# Reshaping a minibinder's interface with RsfS

The target is the ribosomal silencing factor RsfS from Myxococcota.

Target sequence: MANQAEGARLKTESSSPSSQTPVVGRELALKIAEAALEKKATRIEIIDVRDKVDYTDYVVVMSGRSDRQVAAIAGGVEEDLKHKYGARCSGVEGLPQGNWVLLDFGDVVVHIFHQDTRGYYDLEALWLDADRVEFEGQQANEGFVFP

Starting binder: MTEEELFEKYKKLLKEMVNYAGVSAKEVETGGKLLITLKEVIYKKILKETGDEELATKLIERIMPEIEEYIRSQ

Structure prediction before any mutation:
């Protein structure tokens, strides 16, 4: 006779009394990209790194047009994710310079670059063979086109 | 390029990248992910230039303590 422990069932499925399932993993990355689009970030990519690194599951890379916009995107994404989903950002790096800001959400690490800085570091090259996650709003000219 | 020439080249490059990104002593002490990412970037650049995993590993392991000390001295 298989004996089902209630504790094991609860560990595999959220049943939070607050009626909110934590946003984690891939869905968290999608919500971050959505917030970034609202803040006018460009060249947003979601990269599945679960089999590439051991410190996070997804990386979201994006650009802003100035160091001030990079800082504003970082603050806006952090506030939006906290306000809408209770998602905690456990670390913020790269301020006040604003050339490259990192937000650490645990399951997702966000990289926000000044547009002129992004090619200098070329982080996407680290994960060329990793899967990209498609998301709403991605189809604009951002992904295809202009040199 | 000799091993010592590669060491100086990539140490200089990583120092420039760290300064430009604004990596702080706090991030060194806490294991910040900006610096970890930069370590990976430099390792991959050395590997691409040399084709030699053992050499790339040796060089990055020699470089990192010096960069961490440099950052702390800021």
């Amino acid at each position: 006779m298989a004996n089902q422990a209630e504790g094991a069932r609860l560990k595999t499925e959220s049943s939070s009394p607050s009626s909110q399932t934590p946003v984690v993993g891939r869905e968290l990355a999608l919500k971050i990209a959505e917030a970034a689009l609202e803040k006018k970030a460009t060249r947003i990519e979601i990269i599945d790194v679960r089999d590439k690194v051991d410190y996070t599951d997804y990386v979201v890379v994006m650009s802003g047009r100035s160091d001030r916009q990079v800082a504003a995107i970082a603050g806006g994404v952090e506030e939006d994710l906290k306000h809408k989903y209770g998602a905690r950002c456990s670390g913020v790096e790269g301020l006040p310079q604003g050339n490259w800001v990192l937000l650490d959400f645990g399951d997702v690490v966000v990289h926000i670059f000044h547009q002129d800085t992004r090619g200098y570091y070329d982080l996407e090259a680290l994960w060329l063979d990793a899967d990209r996650v498609e998301f709403e709003g991605q189809q604009a000219n951002e992904g295809f086109v202009f040199p | 390029m000799t091993e010592e020439e590669l060491f100086e080249k990539y140490k200089k490059l990583l120092k420039e990248m760290v300064n430009y990104a604004g990596v702080s002593a706090k991030e060194v002490e806490t294991g910040g992910k900006l610096l970890i990412t930069l370590k990976e970037v430099i390792y991959k650049k050395i590997l691409k230039e040399t084709g030699d995993e053992e050499l790339a590993t040796k060089l990055i392991e020699r470089i990192m303590p010096e960069i961490e000390e440099y950052i702390r001295s800021q």

All structures and binding effects described here are computed predictions, not measurements.

## The binder's third helix

Does E40W leave the target bound more firmly than the starting design does? No, the predicted grip is about the same. On the binder's third helix, E40 rests against the target's L126. Tryptophan keeps that contact and reaches the target's V53, while the binder's K33 gains a hydrogen bond to the backbone of target Y55. These additions bring no clear benefit, so the starting binder remains the working design.

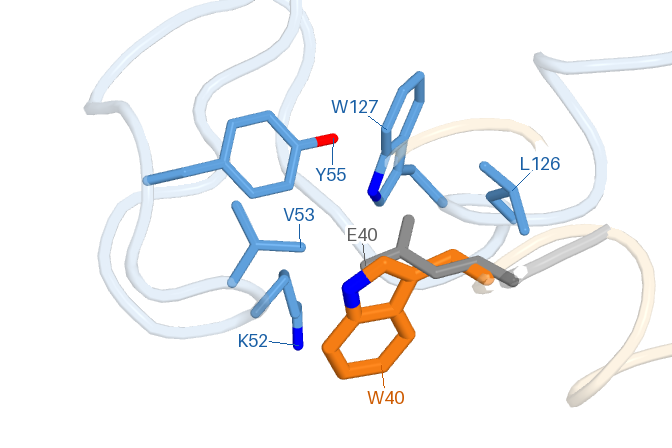
E40W beside the target's V53 and L126, with the old side chain in gray, the new one in orange and target residues in blue. Only one of the repeated predictions is pictured each time, with dashes for its possible hydrogen bonds; only those that persist from model to model count as bonds in the text.

Does the V41M mutant show enhanced affinity? No, its computed affinity is comparable, and V41 stays. One position along, valine touches the target's L126, whereas the longer methionine also reaches W100, Y121 and L123. The same K33 hydrogen bond appears, but the binder's T37 loses touch with L123, so the gains may be partly a trade.

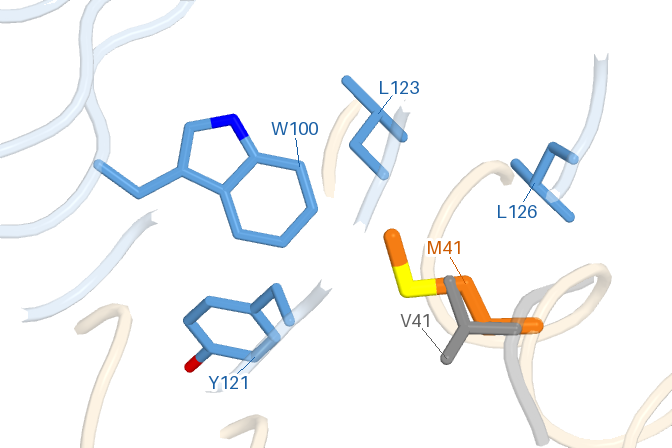
V41M among the target's W100, Y121, L123 and L126.

## The first helix and the target's tyrosines

Could Y20R weaken the interaction? Unlikely; it is predicted to strengthen it, and this mutant becomes the working design. Y20, on the binder's first helix, lies against the target's N99, T117, Y120 and Y121 and hydrogen-bonds to T117. Arginine retains only the packing on Y120 and a backbone hydrogen bond to N99. This shrinking footprint does not explain the improvement.

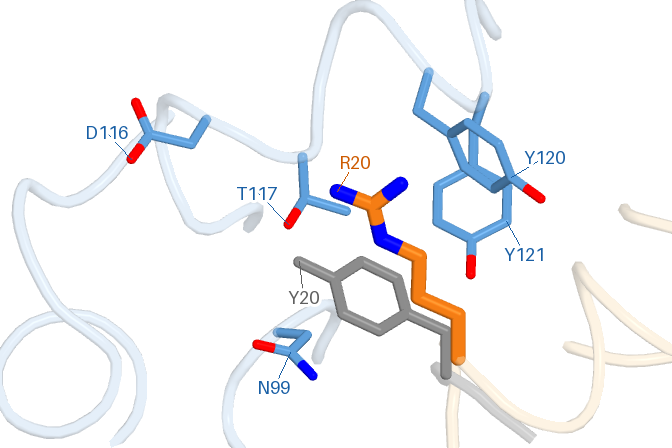
Y20R with the target's N99, D116, T117, Y120 and Y121.

## Along the target's strands and nearby surface

What do T30S, L34K, V41I and T57S together mean for target engagement? Probably stronger engagement, and all four enter the working design. On the third helix, K34 preserves leucine's packing against the target's E93, W100 and L102 and its backbone hydrogen bond to E93, then adds a hydrogen bond to the W100 backbone. Lysine plausibly suits this spot because it pairs a greasy stem with a polar tip.

Meanwhile, I41 extends valine's reach from target L126 to Y121, and the binder's E27 gains a hydrogen bond to the backbone of target G94. Positions 30 and 57, on the second and fourth helices, make no lasting target contact before or after. No single mutation can claim the credit.

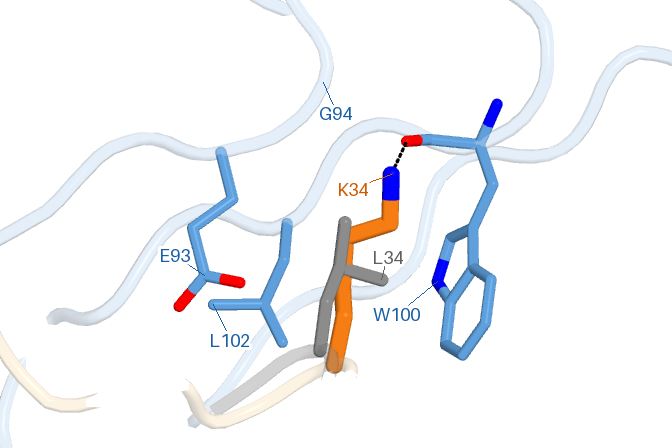
L34K with the target's E93, G94, W100 and L102.

## Contacts with the target's aromatic residues

What is the predicted effect of A21L on binding? Negative, so alanine stays. On the first helix, A21 sits against the target's W100 and forms a backbone hydrogen bond to Y121. Leucine packs against both rings but loses that bond, suggesting that its bulk holds the backbone away.

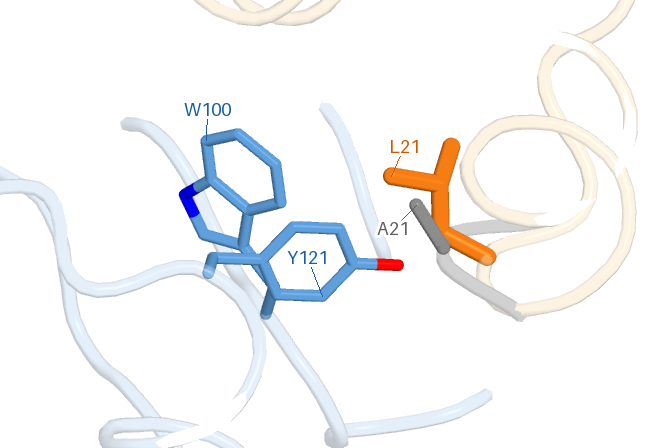
A21L next to the target's W100 and Y121.

How does I36E compare with the working design in affinity? It is predicted to fall far short, and is dropped. I36, on the third helix, packs against Y55 in a target loop, which glutamate only grazes. The likely problem is that a charged group replaces a hydrophobic surface well suited to an aromatic ring.

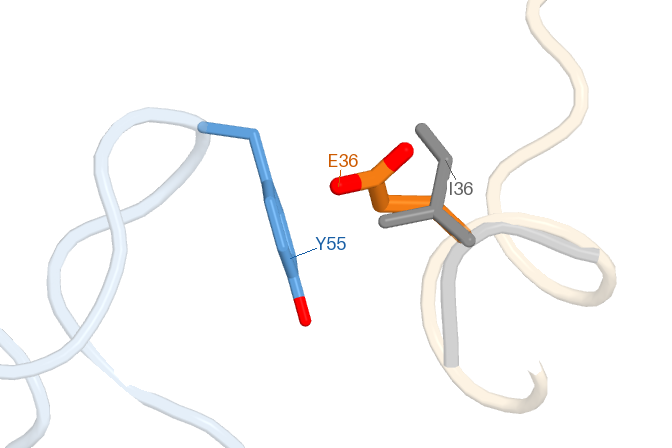
I36E beside the target's Y55.

Do E27L, L38A, E40V and I41V together hold the target more firmly? No, far less firmly in the model, and none is kept. L27, on the second helix, still touches the target's E93 but gives up the hydrogen bond to G94. On the third helix, shortening L38 to alanine removes its packing on the target's W100 and Y121. V40 only brushes L126 and its surroundings, and V41 keeps L126 but loses Y121. Thinner cover over the aromatic rings is a plausible cause, though the mutations cannot be separated here.

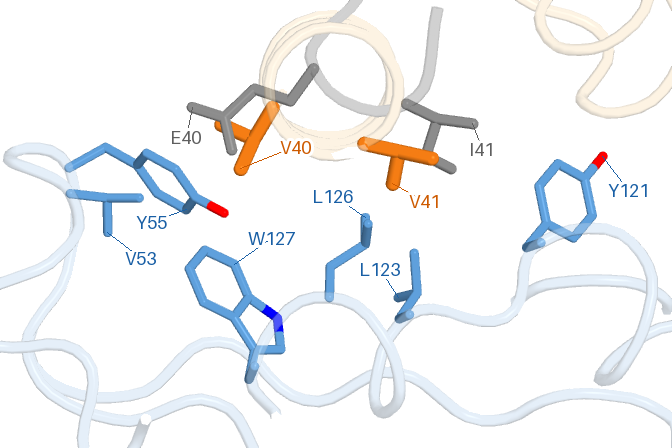
I41V and E40V with the target's V53, Y55, Y121, L123, L126 and W127.

## The first and second helices

Does E16Q enhance affinity? No, the prediction is comparable, and E16 remains. Glutamate and glutamine alike barely reach the target's Y120 from this first-helix position, which may be why removing the charge matters so little.

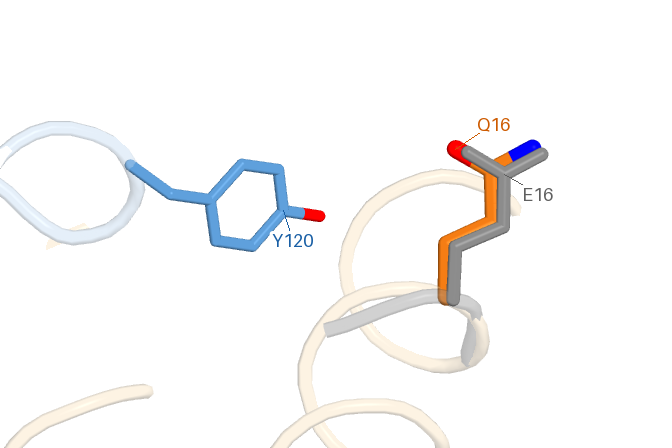
E16Q near the target's Y120.

Could A21G weaken the interaction? Unlikely; modelled binding stays similar, and the working design keeps alanine. Glycine gives up the contact with target W100, and the binder's I41 loses Y121, but the backbone hydrogen bond from position 21 to Y121 survives. Set beside A21L, this suggests that leaving room for the bond matters more than side-chain packing here.

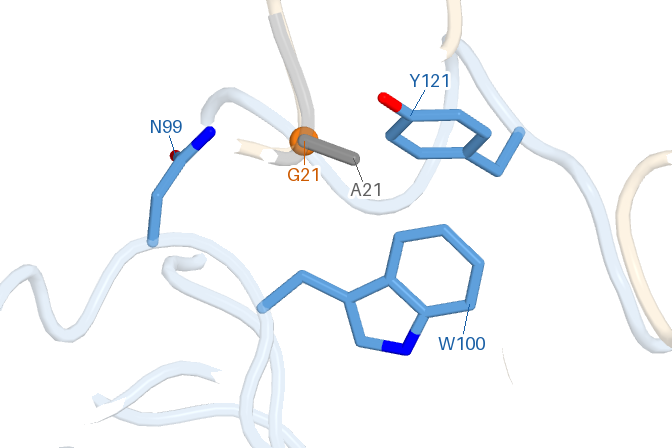
A21G with the target's N99, W100 and Y121.

What does E27A do to target engagement? Probably nothing appreciable, so it is not adopted. E27 hydrogen-bonds to the target's G94 backbone, but also puts a negative charge near the target's E93. Alanine removes both features while still touching E93. The lost bond and the relieved repulsion may cancel, or neither may matter much.

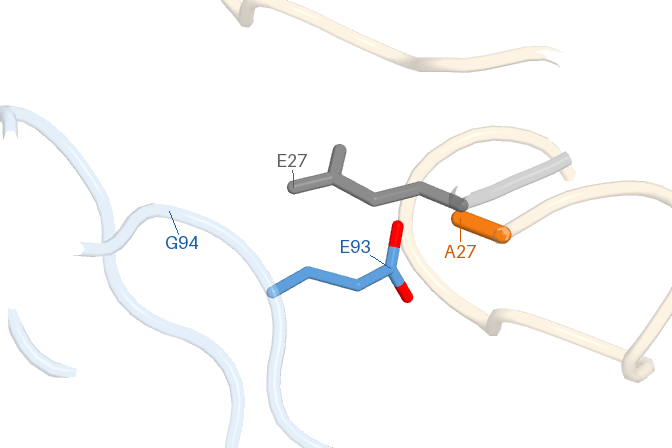
E27A beside the target's E93 and G94.

## The face spanning Y55, W100 and Y121

What is the computed effect of combining L13F, E27M, T37Q and L38Y? Negative, and strongly so, leaving the working design unchanged. On the first helix, F13 just grazes the target's Y120, where leucine had no steady contact. M27 loses the G94 bond and nearly slips off E93. On the third helix, Q37 keeps threonine's packing on the target's W100 and L123, adds H111 and hydrogen-bonds to Y55.

The binder's E40 and K44 gain hydrogen bonds too, to target Y55 and the A125 backbone. However, Y38 retains W100 while losing Y121, and I41 shifts from Y121 to L123. The new polar contacts may not make up for uncovering Y121, although no mutation is isolated.

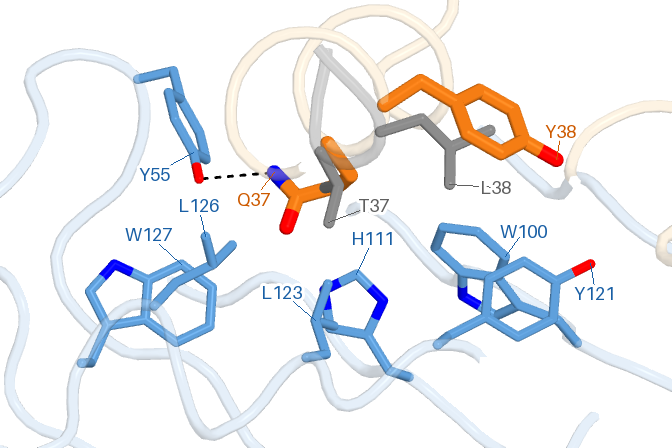
T37Q and L38Y amid the target's Y55, W100, H111, Y121 and L123.

How does a mutant carrying M17R, K33Y, K34F and L38F compare with the working design? Its predicted affinity falls far short, and it is set aside. In the working design, first-helix M17 packs on the target's Y120 and Y121. K33, on the third helix, lies against target Y55 and L102 and forms a salt bridge with D104, while K34 and L38 cover W100. The model cannot place this mutant reliably, so its contacts are unknown. Crowding by the new rings and loss of the lysines' charge are both possible causes.

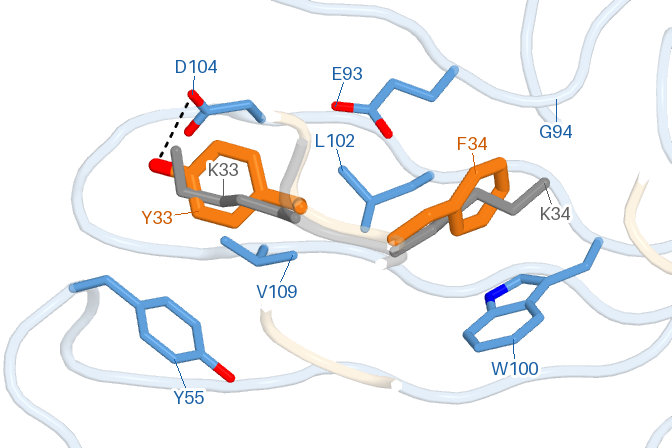
K33Y and K34F with the target's Y55, E93, W100, L102 and D104.

Do M17A, A21V, K33E and L38M leave the target more firmly bound? No, binding is expected to be much weaker, and none carries forward. E33 replaces the salt bridge with a negative charge close to the target's acidic E93 and D104. A17 loses target Y120, V21 loses the backbone bond to Y121 as leucine did, and M38 keeps W100 but loses Y121. The binder's I36 also comes away from Y55, and I41 from Y121. Charge repulsion and looser packing could both contribute.

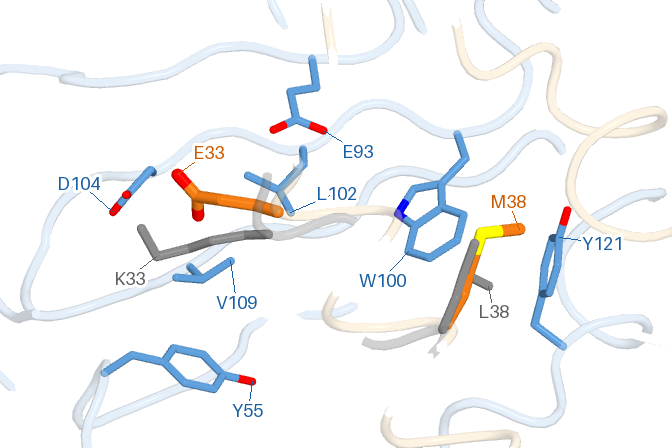
K33E and L38M with the target's E93, W100, L102, D104 and Y121.

## The rim of the interface

Does E40R show enhanced affinity? No, it is computed to be comparable, so E40 stays. Arginine keeps the target's L126 and stretches to V53 and W127, while the binder's K44 loses a hydrogen bond to the L126 backbone. Even a charge reversal appears to be tolerated here.

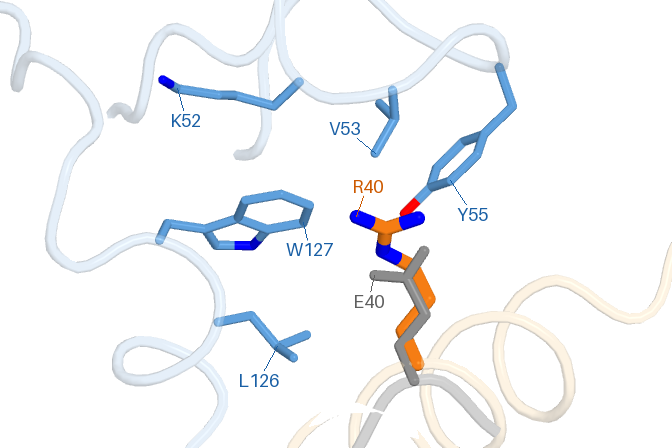
E40R near the target's V53, L126 and W127.

Could E40M weaken the interaction? Unlikely; it should stay similar in the model, and the working design is unchanged. Methionine adds the target's Y55 and W127 to the existing L126 contact. With acidic, basic, aromatic and greasy side chains faring alike, position 40 seems to contribute little through its particular chemistry.

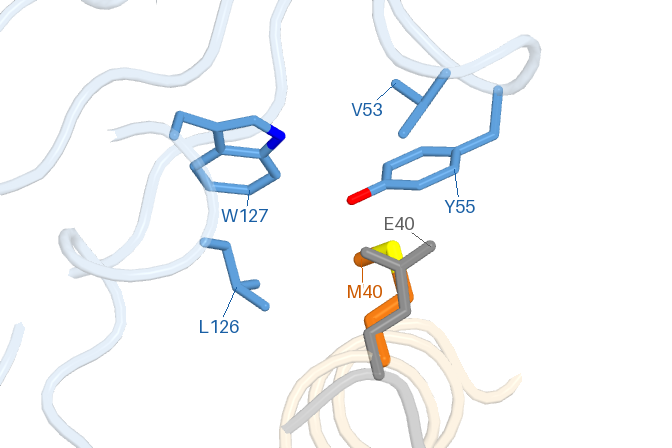
E40M with the target's Y55, L126 and W127.

What does E16D mean for target engagement? Probably no change, and glutamate is retained. The shorter aspartate skims the target's Y120 much as glutamate and glutamine do, consistent with a position at the very edge of the interface.

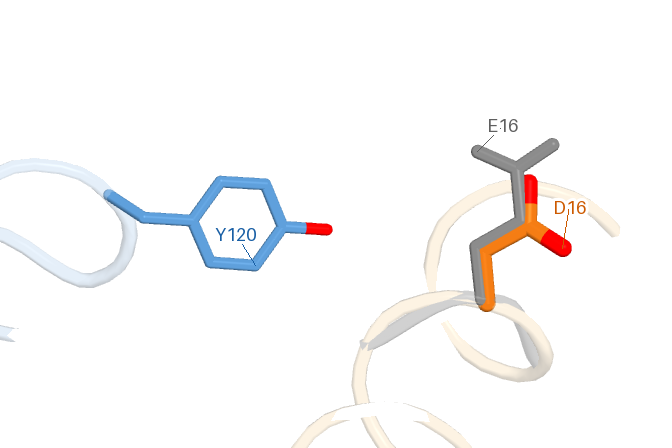
E16D near the target's Y120.

## What RsfS wants from a binder

The best design carries Y20R, T30S, L34K, V41I and T57S. It has a confidently modelled interface and is predicted to bind far better than the starting binder.

Final sequence: MTEEELFEKYKKLLKEMVNRAGVSAKEVESGGKKLITLKEIIYKKILKETGDEELASKLIERIMPEIEEYIRSQ

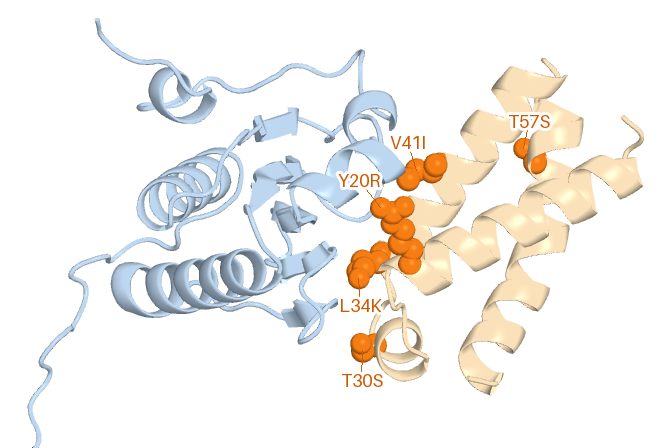
The final complex, with the target in pale blue, the binder in pale orange and side chains that differ from the start as orange spheres.

The predictions favor hydrophobic cover for the target's aromatic residues: binder I36 against Y55, M17 against Y120 and Y121, L38 against W100 and Y121, and I41 between Y121 and L126. The evidence is most direct for I36. Every mutant that replaces L38 fares far worse, but always with other mutations present.

Along the target's acidic strands, the predictions favor lysines, with K33 pairing with D104 and K34 lying across E93, W100 and L102, though neither is tested alone. They also favor arginine over tyrosine at binder position 20, and alanine or glycine at 21, where the backbone bonds to target Y121. Binder positions 16, 27 and 40 tolerate the single mutations tried.

The changes to avoid are an acid at 36, bulk at 21 and, more tentatively, an acid at 33 or anything that uncovers Y121 from position 38. Extra contacts alone, as at position 40, do not promise better predicted binding.